# Replacements in a 64-residue minibinder against a GCN5 family acetyltransferase

The target is a GCN5 family acetyltransferase from Bacillaceae, possibly one domain of a longer protein.

Target sequence: MFNIRNLNRNDITSTMLDNFNRKQETHRVLVQCDGMLRERDDDFEDEWTLDQKRSIVDHFVRTINYSGSVIVAFDYNRVVGFAVLEPYIFGATSRYCELSYLHVTREARGHGIGEALFHEVREVAKRKGAQKLYIGAHPSIETQSFYHRMNCILTKEVYLPIYEREKRDIQLECPIGDESKFK

Starting binder sequence: MDEEFIEDMVDVALEQLQNVLGDPEVAQAILEAMEKEGLSRAEQTAVMQAILHDFFNPDGQEKN

Structure prediction before any mutation:
């Protein structure tokens, strides 16, 4: 059982992610070649050190202080998932807002937590006046399949600062609610 | 490019920059400097958005 909360500054503690398990084994990825997505073998792991987890919590504080959102799934007092919606709106052709983190602790994956977090992020972004979410998304087939189920597509407007952060990420966008209204 | 959208984004970017900098006069001076340099409204927006990005990502933080 989990519940989703949009956190206030007072909900943030420096150690809240200390037991969060980022570990993700990847065996196949999507690669963008000539405007096309192609699947290939690529074996690697992602993990976070304690220092990296603490740095993410520092980022939570900055995000909340500037009217961004940190949305967390709790199982009792344990953080089992989180998402971060960055505070600033950007774009040249649409009003984008970045979903910069969406993670479920390894032990809790496959139980609908990621989908619940994503849906709450969309609702928050809609209230902020964004037309689209922007996601620099992990290239693994599993992650890309998740975003495809969430109705994300390749972005029509690559935002270079986000792309340059990790070029292997697939740059995705997702319309928010009444997309037809903002064609 | 829709001129109304461009002007809306200039306004949004300026408001966000003012919030981050904590001083509307500094944010306005940045805008005025870009106008003096002849940057288009779209270019002014892009510069302000880059400043905002750098503020929220000071060390190229890994996020995935």
């Amino acid at each position: 059982m989990f519940n989703i909360r949009n956190l206030n500054r007072n909900d943030i503690t420096s150690t809240m992610l200390d037991n969060f398990n980022r570990k993700q084994e990847t065996h196949r990825v999507l690669v963008q070649c000539d405007g096309m997505l192609r699947e290939r073998d690529d074996d690697f792991e992602d993990e976070w050190t304690l220092d990296q987890k603490r740095s993410i919590v520092d980022h939570f504080v900055r995000t909340i202080n500037y009217s961004g959102s940190v949305i967390v799934a709790f199982d009792y007092n344990r953080v089992v998932g989180f998402a971060v919606l960055e505070p600033y709106i950007f774009g040249a052709t649409s009003r984008y807002c970045e979903l910069s983190y969406l993670h479920v602790t390894r032990e809790a994956r496959g139980h609908g937590i990621g989908e619940a977090l994503f849906h709450e992020v969309r609702e928050v972004a809609k209230r902020k006046g964004a037309q689209k979410l922007y996601i620099g998304a992990h290239p693994s087939i599993e992650t890309q399949s998740f975003y495809h189920r969430m109705n994300c597509i390749l972005t029509k407007e690559v935002y270079l600062p986000i792309y340059e952060r990790e070029k292997r990420d697939i740059q995705l966008e997702c319309p928010i609610g009444d997309e037809s209204k903002f064609k | 490019m829709d001129e109304e959208f461009i002007e809306d984004m200039v306004d949004v970017a300026l408001e966000q920059l003012q919030n981050v900098l904590g001083d509307p006069e500094v944010a306005q001076a940045i805008l005025e400097a870009m106008e003096k340099e002849g940057l288009s409204r779209a270019e002014q927006t892009a510069v302000m958005q880059a400043i905002l990005h750098d503020f929220f990502n000071p060390d190229g933080q890994e996020k995935n």

Structures and outcomes here are all computed, and no experiment has confirmed any of them.

## K63I

Q: The first parent, meaning the best design so far, is the starting binder. Its K63 sits in the loop after helix 3, forms a salt bridge with target E86 and packs against target Y101 and R165, although its positive charge also lies close to that of R165. True or false: relative to the parent, K63I would favor predicted binding to the target.

A: False; predicted binding would be about unchanged, and the parent stays as it was. I63 keeps only the packing on target Y101. Elsewhere, the backbone of binder F55 gains a hydrogen bond to target R62, while binder M1 loses its contact with target A92. Losing the salt bridge may be offset by removing a positive charge from beside R165.

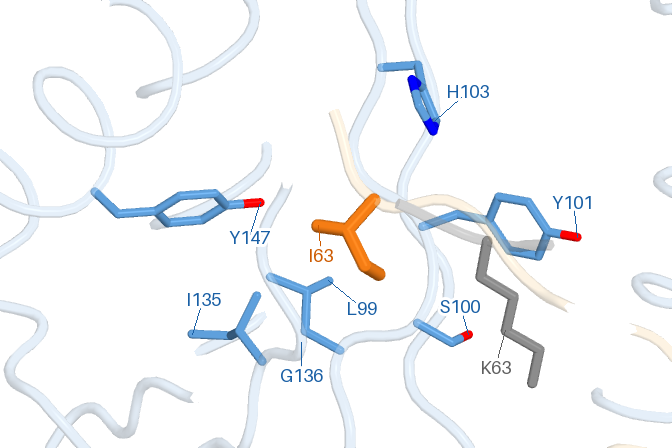
Close-up of K63I, with the old binder laid onto the new pose: old side chain gray, new one orange, and target residues, including S100, Y101 and H103, blue. Dashes in these pictures mark polar contacts in a single prediction; a bond that most other predictions lack is treated as absent in the text.

## F5Q + P58E

Q: F5, on helix 1 of the binder, packs against a run of target loop residues, A92, T93, S94 and R95. P58, in the loop after helix 3, packs on target R62. May I ask you to tell me whether the F5Q + P58E variant is predicted to bind the target less or more avidly than the parent?

A: Less avidly, by prediction, and the parent is kept. Neither Q5 nor E58 settles into a position the model is sure of, so no new contacts can be described for them. One plausible cause is the exchange of a large hydrophobic ring at position 5 for a polar side chain. The two replacements came together, though, so the loss can't be assigned to either one.

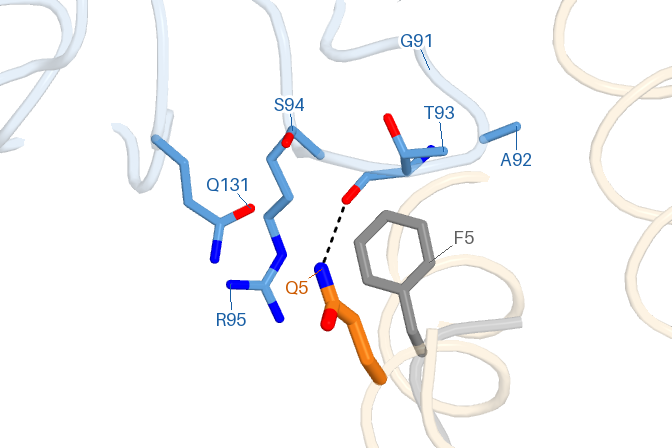
Close-up of F5Q near target residues A92, T93, S94 and R95.

## M9K

Q: M9 lies one turn further along helix 1 and packs on the aromatic ring of target F90. How would predicted binding to the target shift if the binder took on M9K?

A: It would probably weaken, and by a large margin, so the parent is unchanged. The model can't place K9 with confidence, which leaves its contacts unknown. The likely reason is that a charged side chain is a poor partner for the hydrophobic surface that methionine covers.

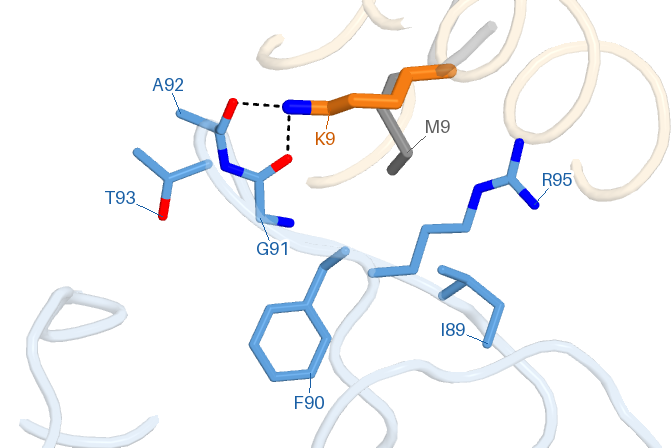
Close-up of M9K near target residues I89, F90 and G91.

## F5I

Q: Here F5 is replaced on its own. In the parent it still packs on target A92, T93, S94 and R95. What would you expect from the predictions if F5I were applied to the binder?

A: Expect roughly unchanged predicted binding; the parent stays. I5 is smaller and touches only target T93. Its neighbor M9 picks up packing on target G91 and R95, while M1 loses A92 and K63 loses R165. Isoleucine is still hydrophobic, and that, together with the new M9 contacts, may make up for the missing ring.

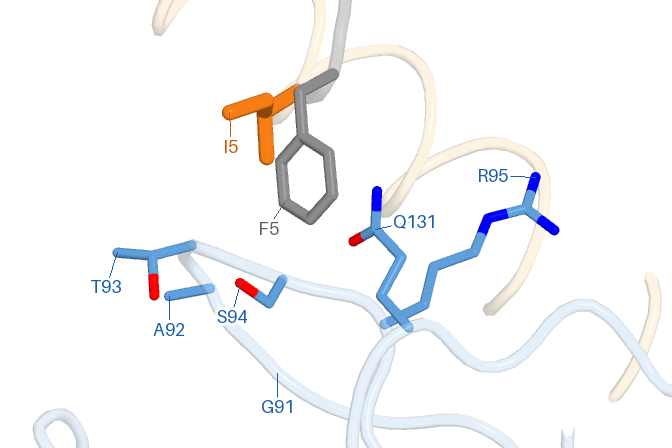
Close-up of F5I near target residues A92, T93, S94 and R95.

## H53Y

Q: H53, on helix 3 of the binder, makes a hydrogen bond to target Y88 and packs on target P161. True or false: relative to the parent, H53Y would favor predicted binding to the target.

A: True; predicted binding improves, and H53Y is carried forward in the new parent. Y53 packs on target Y88, Y159, P161 and I162 and hydrogen-bonds to target R165. Nearby, the side chain of binder Q16 gains a hydrogen bond to the backbone of target P87, and binder N57 gains one to Y88. M1 loses A92 and L52 loses Y88. A larger aromatic ring with a hydroxyl group probably suits this patch, which offers both hydrophobic and polar partners.

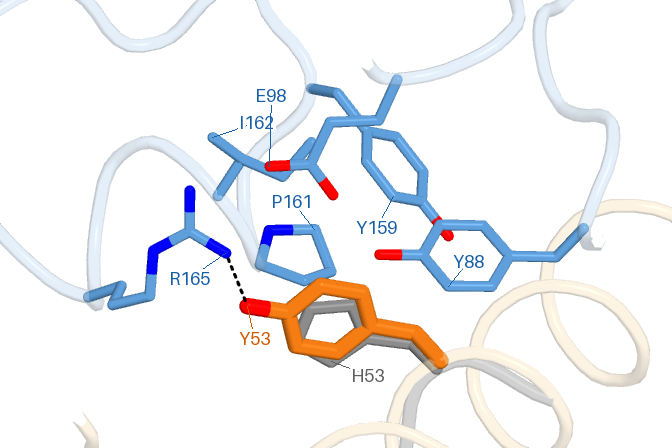
Close-up of H53Y near target residues Y88, Y159, P161, I162 and R165.

## F56H

Q: The parent now has Y53. Its F56, near the end of helix 3, packs on target R62 and Y66, which lie on a helix, and on P87 and Y88 in a loop. May I ask you to tell me whether the F56H variant is predicted to bind the target less or more avidly than the parent?

A: Much less avidly, by prediction, and F56 stays. H56 packs on target H59, R62, T63, P87 and Y88 and gains hydrogen bonds to T63 and E86, but it gives up Y66. Q16 loses its hydrogen bond to the backbone of P87, and N57 loses the one to Y88. The new polar contacts apparently don't repay the loss of a larger, fully hydrophobic ring.

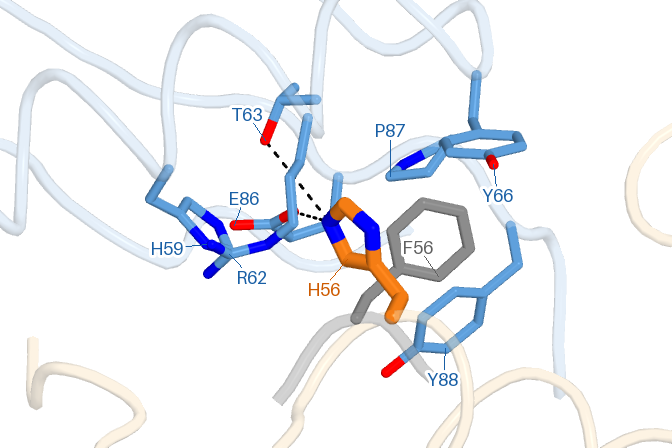
Close-up of F56H near target residues R62, T63, Y66, E86 and Y88.

## E62P

Q: E62, in the binder's C-terminal loop, forms a salt bridge with target R22 and a hydrogen bond to target W48, but its negative charge also sits close to that of target D46. How would predicted binding to the target shift if the binder took on E62P?

A: It would probably strengthen, and E62P joins H53Y in the new parent. P62 gives up both polar contacts and packs on target E166. Binder F55 now packs on target R62, and the backbone of binder N64 hydrogen-bonds to R22. Removing a negative charge from beside D46 may help, but the contacts don't fully explain the gain.

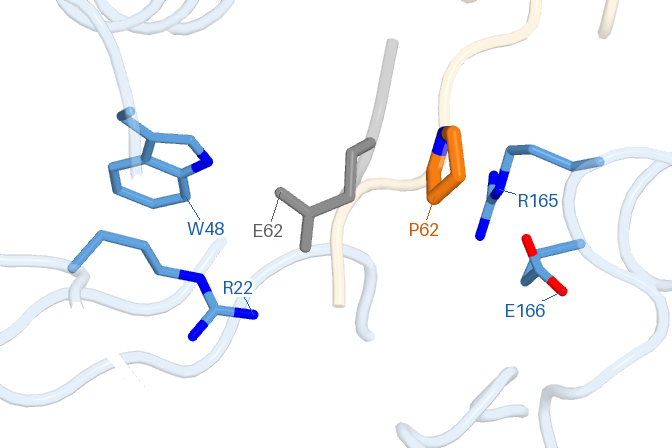
Close-up of E62P near target residues R22, W48, R165 and E166.

## F56H, with P62 in place

Q: The same replacement is now made in the parent carrying Y53 and P62, where F56 still packs on target R62, Y66, P87 and Y88. What would you expect from the predictions if F56H were applied to this binder?

A: Expect much weaker predicted binding, likely; the parent is kept. H56 hydrogen-bonds to target H59, T63 and E86 and packs on H59, R62, T63, P87 and Y88, again without Y66. Binder Q16, V20 and L52 all move onto target Y88, but Q16 loses its hydrogen bond to the P87 backbone, Y53 loses Y88 and F55 loses R62. The inference is the same as before: a smaller, more polar ring fills this hydrophobic site less well.

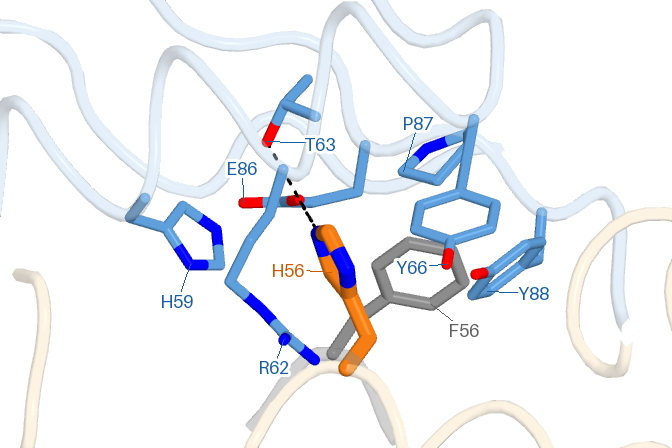
Close-up of F56H, in the binder with P62, near target residues H59, T63, Y66, E86 and Y88.

## D8E + F56H

Q: D8, on helix 1 of the binder, forms a salt bridge with target R95. F56 has its usual partners, target R62, Y66, P87 and Y88. True or false: relative to the parent, D8E + F56H would favor predicted binding to the target.

A: False; it would disfavor predicted binding, and the parent stays. E8 holds no steady contact with the target. H56 packs on target H59, R62, T63, P87 and Y88 and hydrogen-bonds to T63 and E86. Binder F5 gains R95, while Q16 and V20 gain Y88. In exchange, Q16 loses the P87 backbone, Y53 loses Y88, and the backbone of F55 loses its hydrogen bond to R62. The lost salt bridge and the lost phenylalanine could both contribute, and this trial can't separate them.

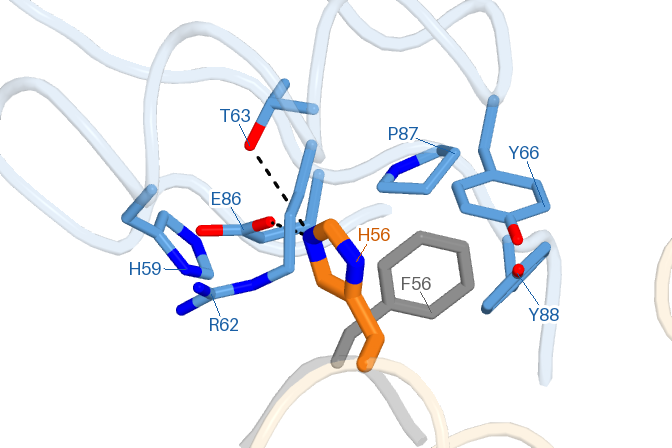
Close-up of F56H, made together with D8E, near target residues H59, R62, T63, E86 and Y88.

## K63L

Q: In this parent, K63 has a salt bridge with target E86, packing on target S100 and Y101, and a hydrogen bond from its backbone to target H103. Its charge is still close to that of target R165. May I ask you to tell me whether the K63L variant is predicted to bind the target less or more avidly than the parent?

A: Less avidly, by prediction, so K63 remains. L63 packs only on target Y101, and its neighbor P62 loses E166. K63I cost little in the starting binder, but lysine has more contacts to lose here, the backbone hydrogen bond among them, which may be why leucine falls short.

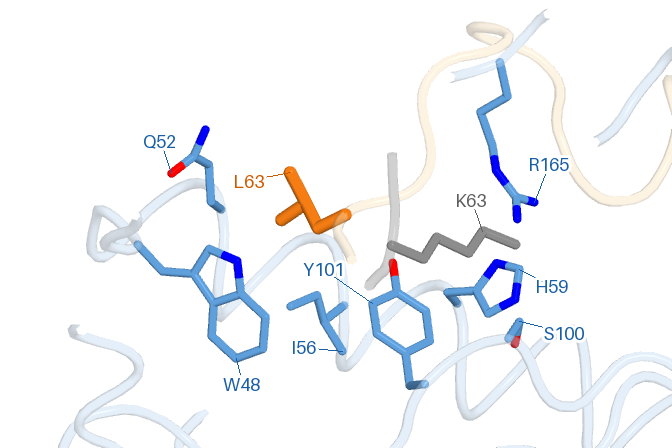
Close-up of K63L near target residues S100, Y101 and R165.

## Y53D

Q: Y53 now packs on target Y88, P161 and I162 and hydrogen-bonds to target R165. How would predicted binding to the target shift if the binder took on Y53D?

A: It would likely weaken, and Y53 stays. D53 makes a salt bridge with target R165, a hydrogen bond to Y88 and some packing on P161. Around it, F5 gains R95, Q16 gains Y88 and Q49 gains Y159, while M9 and V12 both lose I89 and Q16 loses its hydrogen bond to the P87 backbone. Even a well-matched charge seems not to replace the hydrophobic area of the tyrosine ring.

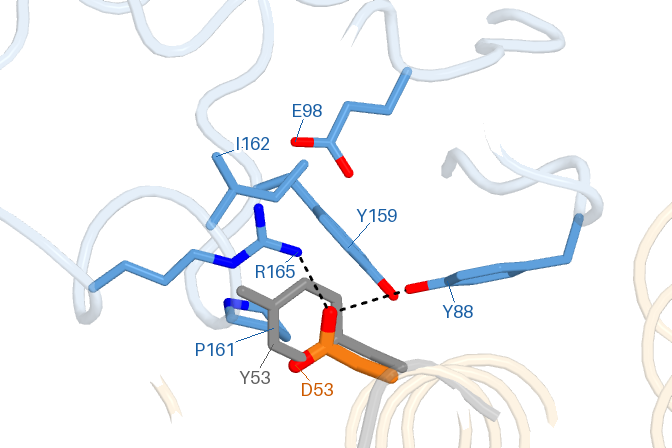
Close-up of Y53D near target residues Y88, P161, I162 and R165.

## Q61L

Q: Q61, in the binder's C-terminal loop, has only a marginal contact with target R165. What would you expect from the predictions if Q61L were applied to the binder?

A: Expect roughly unchanged predicted binding; the parent stays. L61 has the same marginal contact with R165. The one recorded change is distant, where binder D8 loses its salt bridge with target R95. A side chain that meets so little of the target probably has little influence, whether polar or hydrophobic.

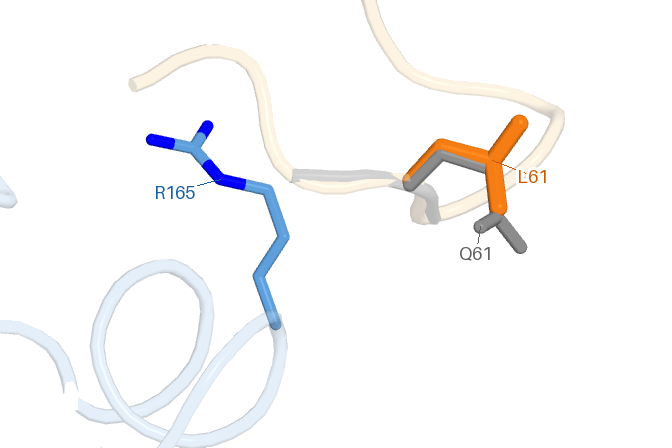
Close-up of Q61L near target residue R165.

## M9N + F55Y

Q: M9 packs on target I89, F90 and R95. F55, on helix 3 of the binder, packs on target R62 and Y66, and its backbone hydrogen-bonds to R62. True or false: relative to the parent, M9N + F55Y would favor predicted binding to the target.

A: False; it would strongly disfavor predicted binding, and the parent is kept. The side chain of N9 hydrogen-bonds to the backbone of target G91 but loses all of methionine's packing. Y55 packs on and hydrogen-bonds to target Y66, and loses R62. Exchanging hydrophobic surface for polar groups is a likely cause, though the share owed to each replacement is unknown.

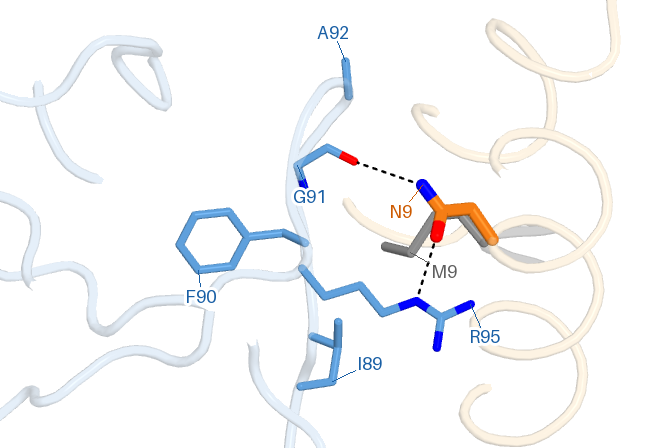
Close-up of M9N near target residues I89, F90, G91 and R95.

## V12H + Q61R

Q: V12, on helix 1 of the binder, packs on target I89. Q61 has only its slight contact with target R165. May I ask you to tell me whether the V12H + Q61R variant is predicted to bind the target less or more avidly than the parent?

A: More avidly, by prediction, and both replacements join H53Y and E62P in the new parent. H12 packs on target I89 and F182. R61 packs on target S55, I56 and H59 and hydrogen-bonds to Y101. Binder M9 exchanges I89 for F182, P62 exchanges E166 for W48, N57 gains a hydrogen bond to R165, and D8 loses its salt bridge with R95. The wider contact made by both new side chains is a reasonable explanation, but their effects aren't separated here.

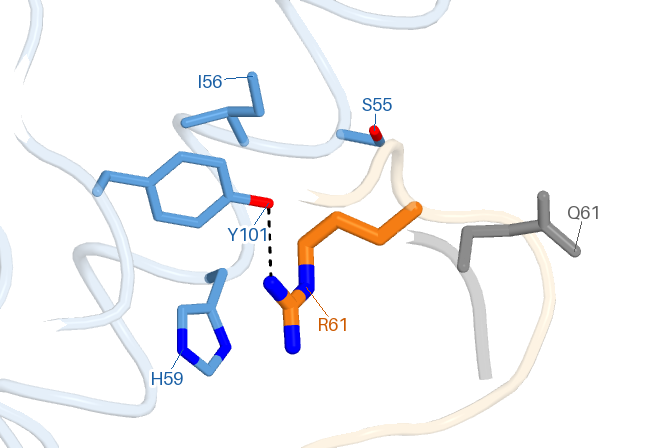
Close-up of Q61R, with the old binder laid onto the new pose, near target residues S55, I56, H59 and Y101.

## F56H, with H12 and R61 in place

Q: In the parent carrying H12, Y53, R61 and P62, F56 still packs on target R62, Y66, P87 and Y88. How would predicted binding to the target shift if the binder took on F56H?

A: It would likely weaken, and F56 stays. This time H56 keeps target Y66, P87 and Y88 but loses R62, and it makes no hydrogen bond. R61 gains a salt bridge with E86 and packing on Y101 but loses S55; F55 loses R62, and N57 loses R165. The smaller, more polar ring again appears to be the poorer fit.

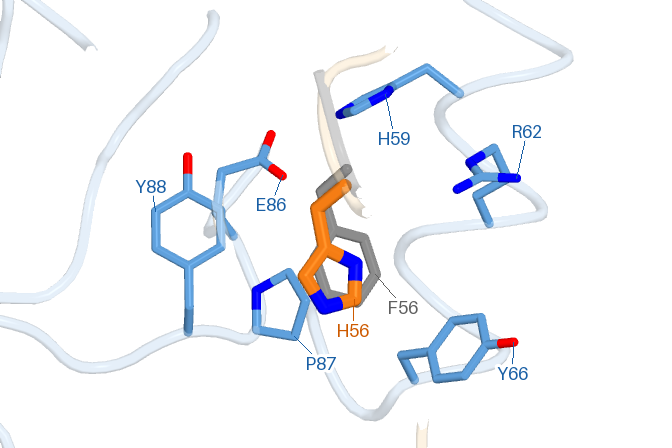
Close-up of F56H, in the binder with H12 and R61, near target residues R62, Y66, P87 and Y88.

## F56D

Q: The parent is the same, and so are F56's partners: target R62, Y66, P87 and Y88. What would you expect from the predictions if F56D were applied to the binder?

A: Expect much weaker predicted binding, likely; the parent is unchanged. D56 packs only on target Y88, and its negative charge lies close to that of target E86. Q16, V20 and L52 gain contact with Y88, while Y53 loses its packing there, F55 loses R62 and N57 loses its hydrogen bond to Y88. Lost hydrophobic contact and repulsion from E86 probably both count against it.

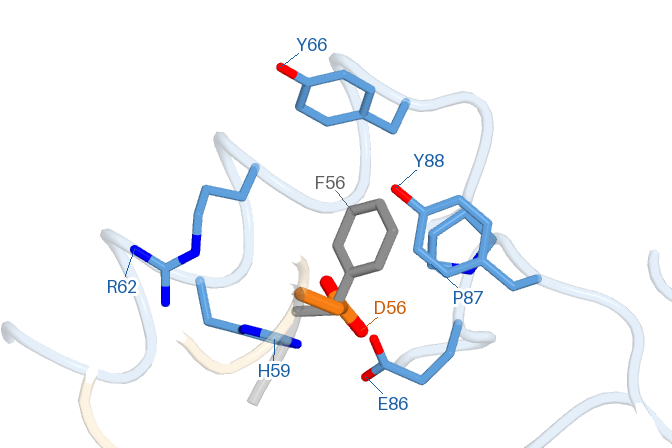
Close-up of F56D near target residues R62, Y66, E86, P87 and Y88.

## D8E

Q: In this parent, D8 only grazes target S180, K181 and F182, near the target's C-terminus. True or false: relative to the parent, D8E would favor predicted binding to the target.

A: False; it would disfavor predicted binding, and D8 stays. E8 has equally slight contacts, now with target R95, K181 and F182. Farther away, binder K63 loses its packing on E166 and its salt bridge with D169. The charge at position 8 is the same, and its local contacts don't explain the drop.

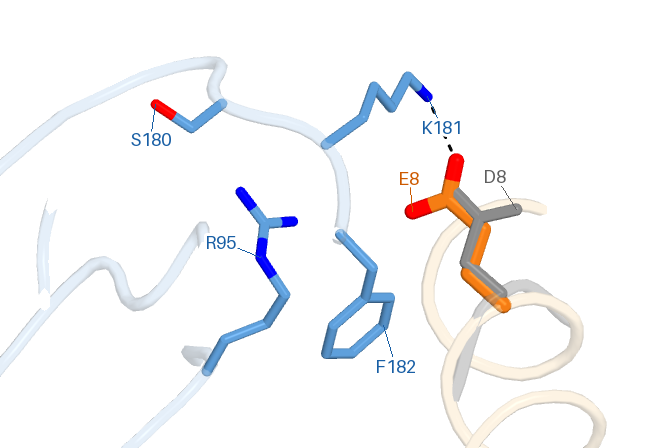
Close-up of D8E near target residues R95, S180, K181 and F182.

## H12I

Q: H12 packs on target I89 and F182. May I ask you to tell me whether the H12I variant is predicted to bind the target less or more avidly than the parent?

A: Less avidly, by prediction, and H12 is kept. I12 holds target I89 but loses F182, and M9 loses F182 as well. N57 loses its hydrogen bond to R165, and R61 loses S55. In return, P62 gains E166, and K63 gains a salt bridge with E86 and packing on S100. Histidine's aromatic ring may suit F182 better than an aliphatic side chain does.

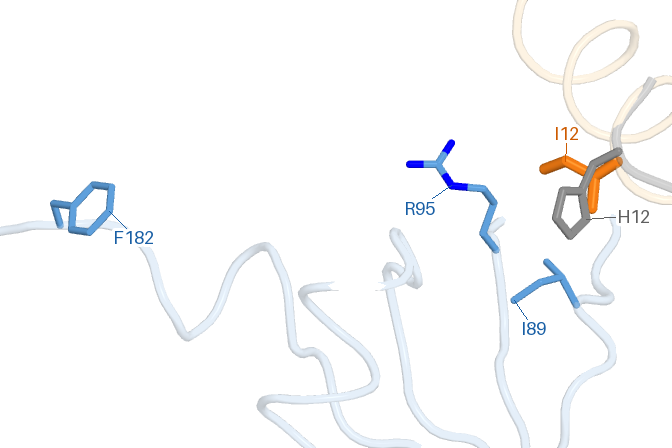
Close-up of H12I near target residues I89, R95 and F182.

## The resulting binder

The best design overall carries V12H, H53Y, Q61R and E62P, and its predicted binding is far better than that of the starting binder.

Final binder sequence: MDEEFIEDMVDHALEQLQNVLGDPEVAQAILEAMEKEGLSRAEQTAVMQAILYDFFNPDGRPKN

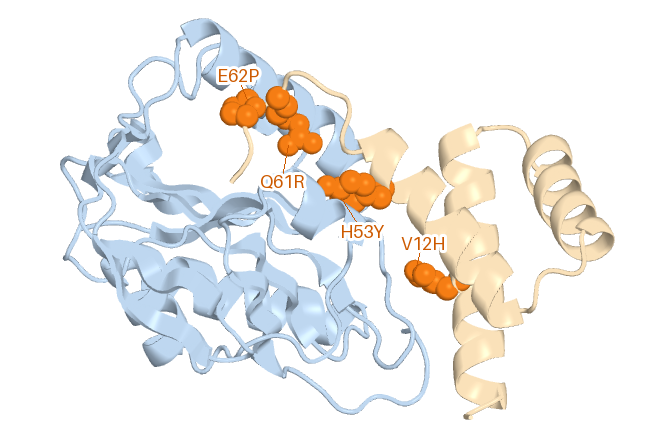
The whole final complex, with the target pale blue, the binder pale orange, and the side chains that differ from the start shown as orange spheres.

## What this target wants from a binder

The predictions favor a hydrophobic core with selected polar contacts around it. Position 56 gives the clearest lesson: phenylalanine sits against target R62, Y66, P87 and Y88, and histidine or aspartate there is predicted to be worse in every trial. At position 53, tyrosine is favored over both histidine and aspartate, since it joins a broad ring to polar ability beside target P161, I162 and R165.

On helix 1, position 9 calls for a hydrophobic side chain against target F90, and lysine is best avoided. Asparagine looks poor too, though it was tried only alongside F55Y. Position 5 seems to tolerate isoleucine in place of phenylalanine; glutamine is doubtful, having been tested only with P58E. At position 12, histidine is favored over isoleucine near target I89 and F182. Aspartate is the safer choice at position 8, for reasons the contacts leave unclear.

In the C-terminal loop, proline is favored over glutamate at position 62. Arginine at position 61 reaches target S55, I56, H59 and Y101, but its own share of the gain is unproven because it arrived with V12H. Lysine at position 63 can pair with target E86 or D169; replacing it with a hydrophobic residue is predicted to be neutral at one stage and harmful at another, so keeping it is the cautious choice.